# Designing a minibinder for a DUF736 domain-containing protein

The target is a DUF736 domain-containing protein from Alphaproteobacteria.

Target sequence: MATIGTFKKTGDEFKGSITTLSVQAKNVRLVPETNSSSDKAPSHRLYVGDAEIGAAWKNAGNGDKRPTYSVKLDDPSFTAPVHALLVERQDGDFDLIWTRPAKRRGR

Starting binder: MTIDEAFERLQEYAYEYLPKLGTEESDYLARKFNEAMANYIFADEDRGDPAARRRRLEFMLNLLAAMEEFIERVKNQ

Every structure and binding outcome here is a computed prediction; nothing has been measured.

## The charged edges

Binder E12 lies against target K103 and R104, hydrogen bonding to the latter's backbone, while binder R56 forms a salt bridge with target D64. Is the E12W/R56W variant likely to gain or lose affinity?

Prediction: Likely to lose a great deal. No reliable bound arrangement emerges. Tryptophan probably substitutes poorly for these charged side chains, though either replacement could be responsible.

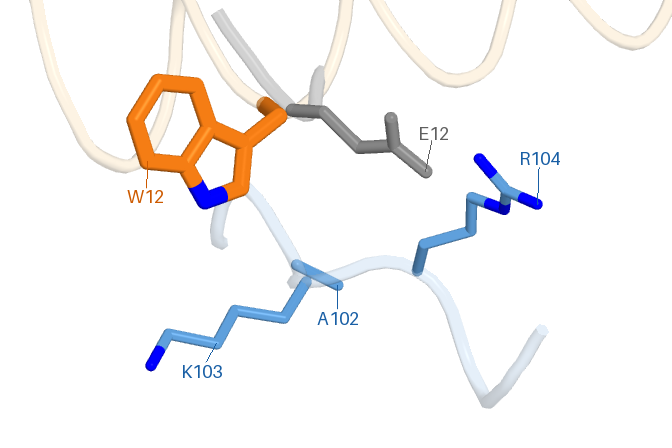
E12W, overlaid on the earlier pose, with the old side chain gray, the new one orange, and target A102, K103 and R104 blue. In every panel, a dashed line is a polar contact in that particular model; the text goes by what most predictions agree on, which may be fewer bonds.

Binder Q11 only grazes target residues T99 to A102, and binder E45 pairs with target R66. Does Q11V/E45R outperform the starting design?

Prediction: No, it underperforms. Binder V11 reaches target P101 and binder R45 bonds to the backbone of target E88, but binder M37 loses target T99. A likely cost is the positive charge now beside target R66.

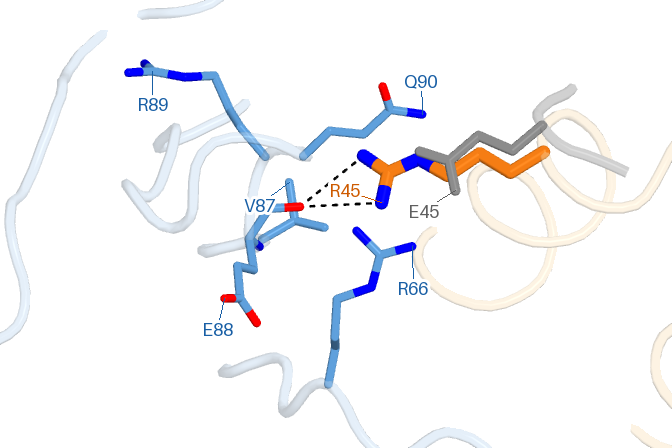
E45R with target R66, V87 and E88.

Binder A30 rests on target H83, and binder E45 has its salt bridge to target R66. Would A30K/E45D raise or lower binding?

Prediction: Lower it sharply, most likely. The binder has no convincing placement. Lysine may crowd the histidine, or the shorter aspartate may fall short of the arginine.

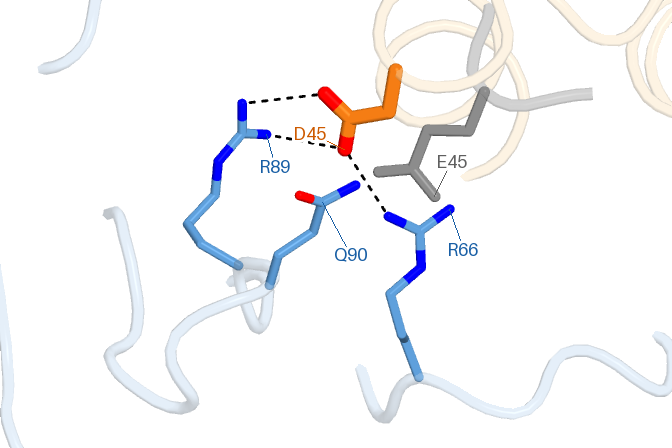
E45D with target R66, R89 and Q90.

## The nonpolar faces of helices 1 and 2

Binder Y15 lies along target P101, A102 and K103, while binder A38 meets target T68 and L85. Is binding up, down or flat after Y15N/A38L?

Prediction: Far down. The complex is too uncertain to read. Losing the ring's broad surface is a plausible cause, as is an awkward fit for branched leucine.

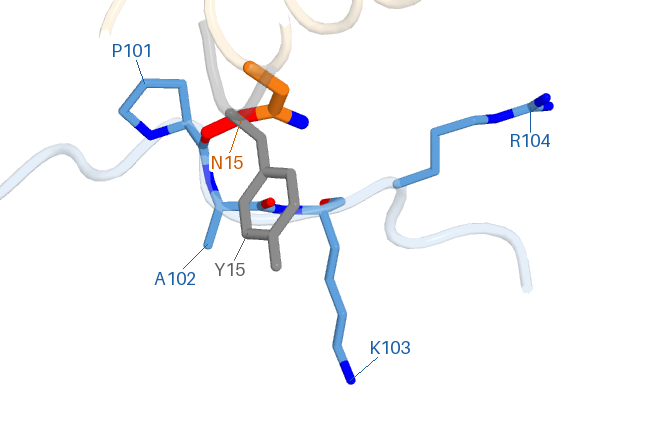
Y15N with target P101, A102 and K103.

Binder A14 touches target P101, and binder A38 again starts against target T68 and L85. Is A14V/A38M an upgrade?

Prediction: No, more of a sidegrade, and it is not kept. The valine retains target P101, while the methionine touches only target T68. Position 38 apparently accepts a longer, flexible side chain.

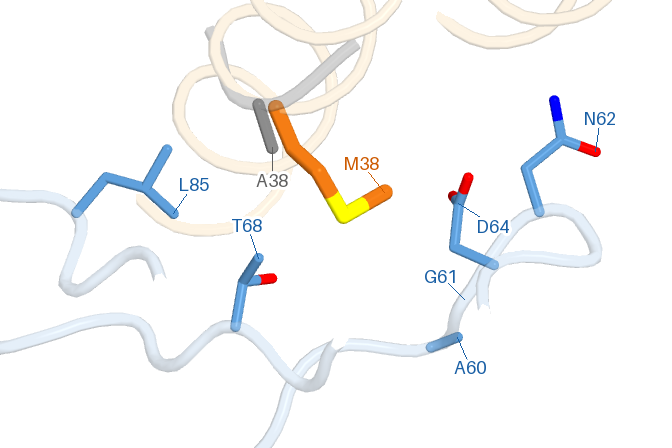
A38M with target D64, T68 and L85.

Binder F42 contacts target D64, R66, T68 and V87, while binder Y15 covers target P101 to K103. Should Y15E/F42W gain or lose affinity?

Prediction: Likely to lose it. The glutamate keeps target P101 and K103, the tryptophan keeps only target T68, and binder A14 leaves target P101. Thinner packing at both sites may explain the decline.

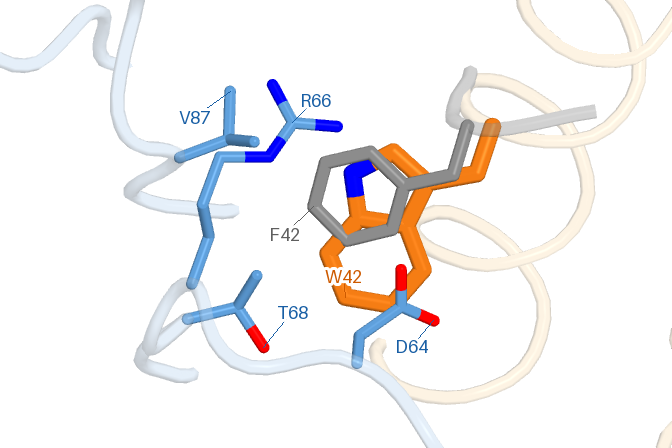
F42W with target D64, R66, T68 and V87.

Binder P19, in a loop, has no lasting contact with the target, and binder Y40 leans on target M1. Does P19F/Y40F outperform the best design so far?

Prediction: Yes, it outperforms, and both replacements carry forward. Binder F19 reaches target H83, and binder F40 keeps target M1. Binder Q11 and Y15 gain hydrogen bonds to target T99, although some helix 1 packing disappears. The new aromatic contact may help, but neither replacement is tested alone.

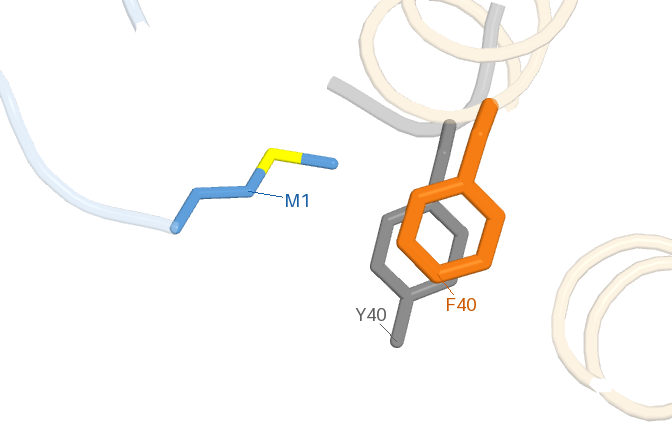
Y40F with target M1.

Binder I41 touches target M1, while binder R56 bonds to the backbone of target N62 and pairs with target D64. Would I41W/R56Y raise or lower binding?

Prediction: Lower it, most likely. The tryptophan shifts to target V87 and I97, and the tyrosine rests on target N62 without arginine's polar bonds. Binder N34 also loses its hydrogen bond to target A84. The new packing seemingly cannot repay these losses.

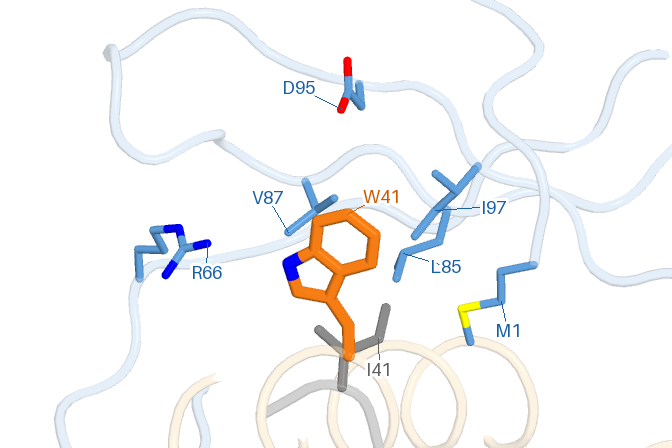
I41W with target M1, V87 and I97.

Binder A38 sits against target T68 and L85, one helical turn from binder F42, which spans target D64, R66, T68 and V87. Up, down or flat: where does binding go after A38W/F42S?

Prediction: Steeply down. The tryptophan adds target V87, but the serine makes no stable contact, and binder F7 leaves target M1. Bulk at 38 apparently cannot stand in for the ring at 42.

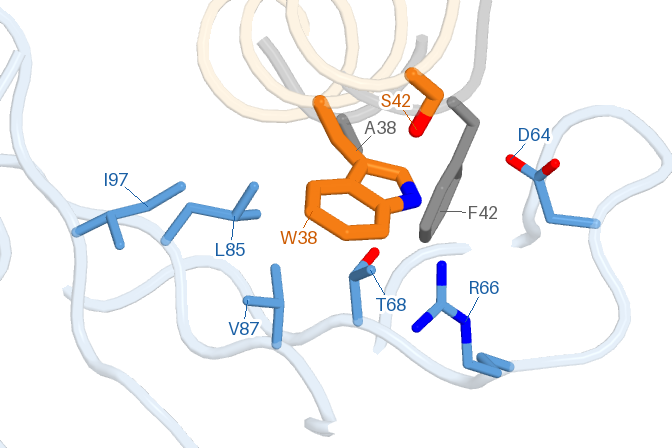
A38W/F42S with target D64, R66, T68, L85 and V87.

## Polar contacts along the target's backbone

Binder Q11 now hydrogen bonds to target T99 and touches target A102, while binder V74, in helix 3, has no regular target partner. Is Q11R/V74L an upgrade?

Prediction: Yes, an upgrade, and both replacements stay. Binder R11 lies against target T99 and bonds to the backbone of target R100, perhaps thanks to arginine's longer reach. Binder L74 stays out of contact, though it could contribute through the binder's own fold.

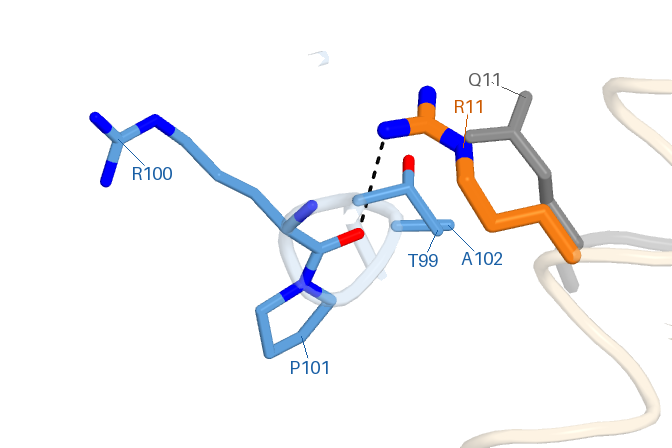
Q11R with target T99, R100, P101 and A102.

Binder N34, midway along helix 2, nestles against target S70 and A84 and bonds to the latter's backbone. Binder E16 makes no persistent contact. Is E16D/N34P likely to gain or lose affinity?

Prediction: Likely to lose heavily. No trustworthy complex forms. Proline cannot donate asparagine's hydrogen bond and may also kink the helix.

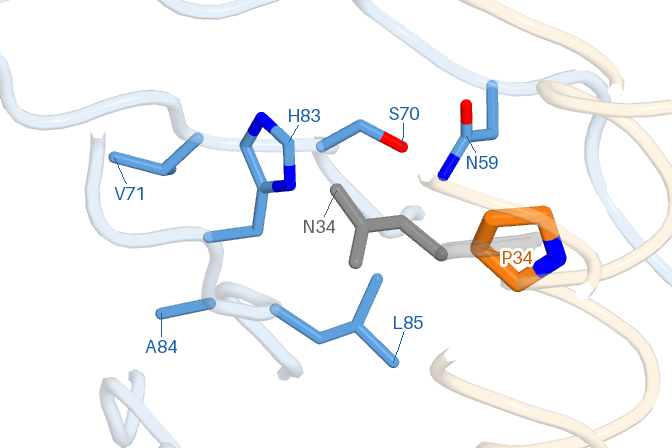
N34P with target S70, H83 and A84.

Binder E12 now just brushes target A102, and binder E35 touches only target N59. Does E12Q/E35Y outperform the best design so far?

Prediction: Yes, it does, and both replacements are kept. Binder Q12 remains marginal, but binder Y35 contacts target N59, A60, N62 and D64, hydrogen bonding to D64 and the backbones of A60 and N62. Binder R56 loses its salt bridge. A neutral ring with a hydroxyl plausibly suits this loop better than a glutamate near target D64.

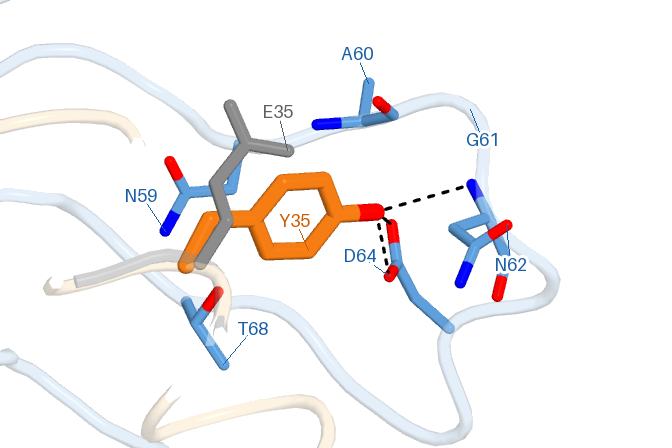
E35Y with target N59, A60, N62 and D64.

Binder N34 now contacts target S70, H83 and A84, and binder Y35 engages the target loop from N59 to D64. Would N34P/Y35E raise or lower binding?

Prediction: Lower it greatly, most likely. The binder's position becomes uncertain, probably because neighboring hydrogen-bonding side chains disappear together while proline strains the helix.

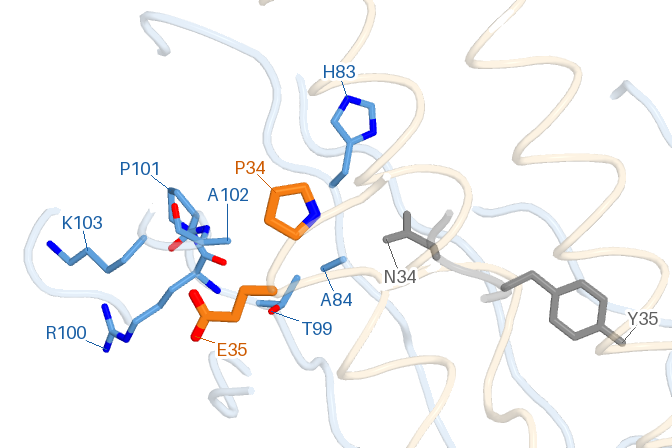
N34P/Y35E, overlaid on the earlier pose, with target H83, A84 and T99 to K103.

Binder G48 lies in a loop without sustained target contact, while binder N34 bonds to the backbone of target A84. Is binding up, down or flat after N34P/G48N?

Prediction: Far down. Again no dependable complex appears. The same outcome with different accompanying replacements points toward the proline.

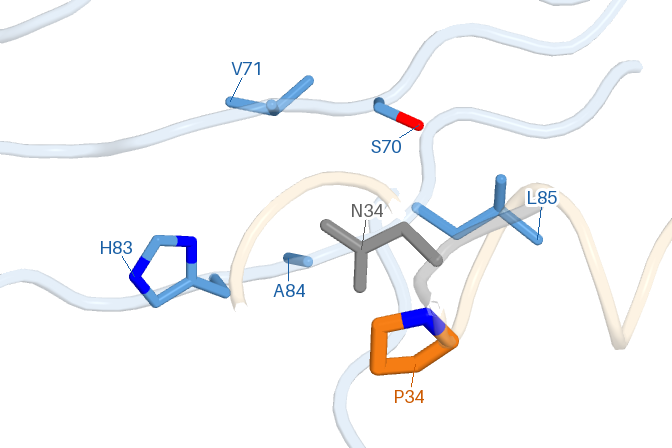
N34P, overlaid on the earlier pose, with target S70, H83 and A84.

## Around target M1 and the N62 loop

Binder E8 skims target A102, and binder F40 rests on target M1. Is E8L/F40A an upgrade?

Prediction: No, a sidegrade, and it is set aside. Neither new residue holds a target contact, and binder R11 and F59 lose target A102 and N62, respectively. The ring at 40 seems dispensable, though the contacts do not explain why these losses are tolerated.

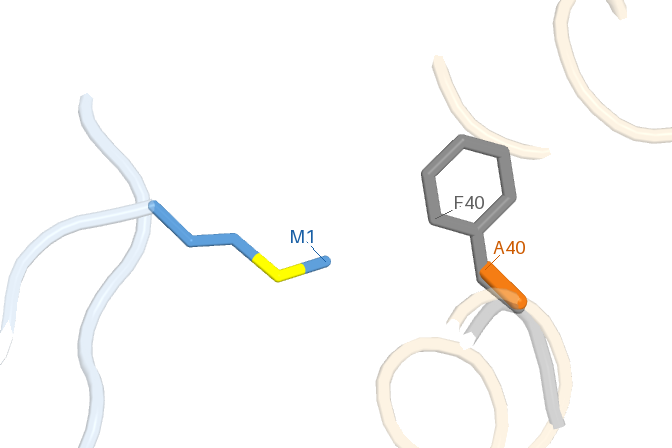
F40A with target M1.

Binder M37 sits among target M1, L85, I97 and T99, while binder R56 bonds to the backbones of target N62 and G63. Should M37L/R56H gain or lose affinity?

Prediction: Likely to lose it. The leucine misses target I97, the histidine only grazes target N62 and K65, and binder F7 and R11 lose packing. Shorter reach may be the problem, despite a new salt bridge from binder E45 to target K65.

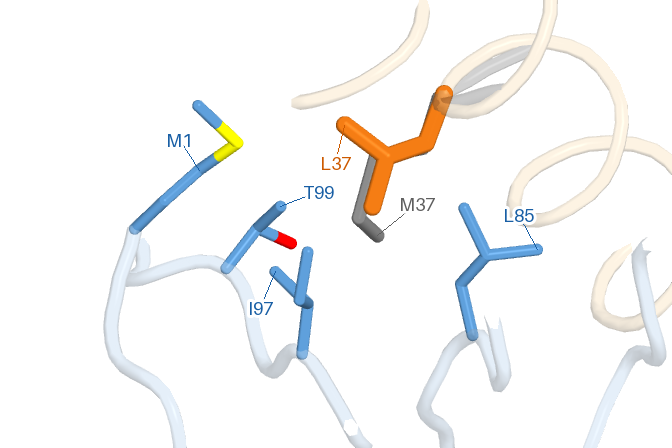
M37L with target M1, L85, I97 and T99.

Binder F19 meets target H83, and binder Y35 bonds to target A60, N62 and D64. Does F19P/Y35E, which restores both starting residues, outperform the best design so far?

Prediction: No, it underperforms badly. The proline loses target H83, the glutamate keeps only target N59, and binder Y15 sheds contacts with target W98 to R100. This suggests that at least one of the two rings matters considerably.

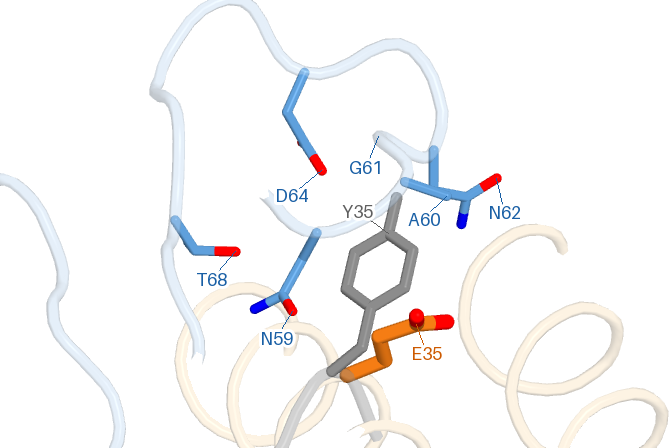
Y35E with target N59, A60, N62 and D64.

Binder N39 hydrogen bonds to target N62, and binder N34 lies against target S70, H83 and A84. Would N34P/N39L raise or lower binding?

Prediction: Lower it severely, most likely. The binder cannot be placed with confidence. Proline is again the likely cause, and leucine also lacks the side-chain amide that bonds to target N62.

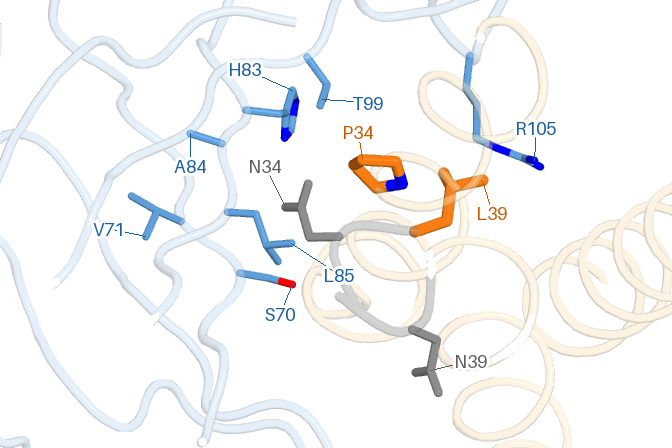
N34P/N39L with target S70, H83, A84 and L85.

## The whole interface

The best design overall carries Q11R/E12Q/P19F/E35Y/Y40F/V74L and is predicted to bind far better than the start.

Final binder: MTIDEAFERLRQYAYEYLFKLGTEESDYLARKFNYAMANFIFADEDRGDPAARRRRLEFMLNLLAAMEEFIERLKNQ

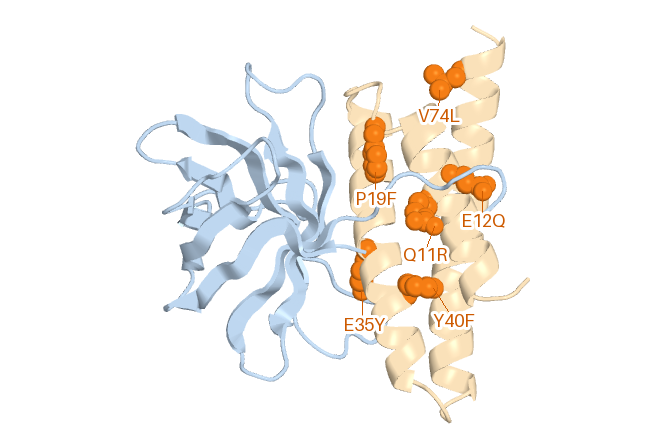
The final complex, with the target pale blue, the binder pale orange, and side chains that differ from the start as orange spheres.

What does this target want? Because replacements always come in pairs, individual preferences are inferences. Along binder helix 2, the predictions favor asparagine at 34 for the backbone of target A84, tyrosine at 35 for the target's N59 to D64 loop, and long, flexible methionine at 37 for the patch around target L85. They also favor isoleucine at 41 against target M1, phenylalanine at 42 over target T68, and glutamate at 45 opposite target R66.

Elsewhere on the binder, they favor arginine at 11 and tyrosine at 15 beside target T99 to P101, phenylalanine at 19 against target H83, and arginine at 56 for the backbone of target N62. Binder position 38 appears to tolerate alanine or methionine, and 40 can be small.

The predictions argue most consistently against proline at binder position 34. They also discourage removing the rings at 15, 19, 35 and 42, placing tryptophan at 41 or 42, exchanging arginine at 56 for a ring, and setting a positive charge beside target R66.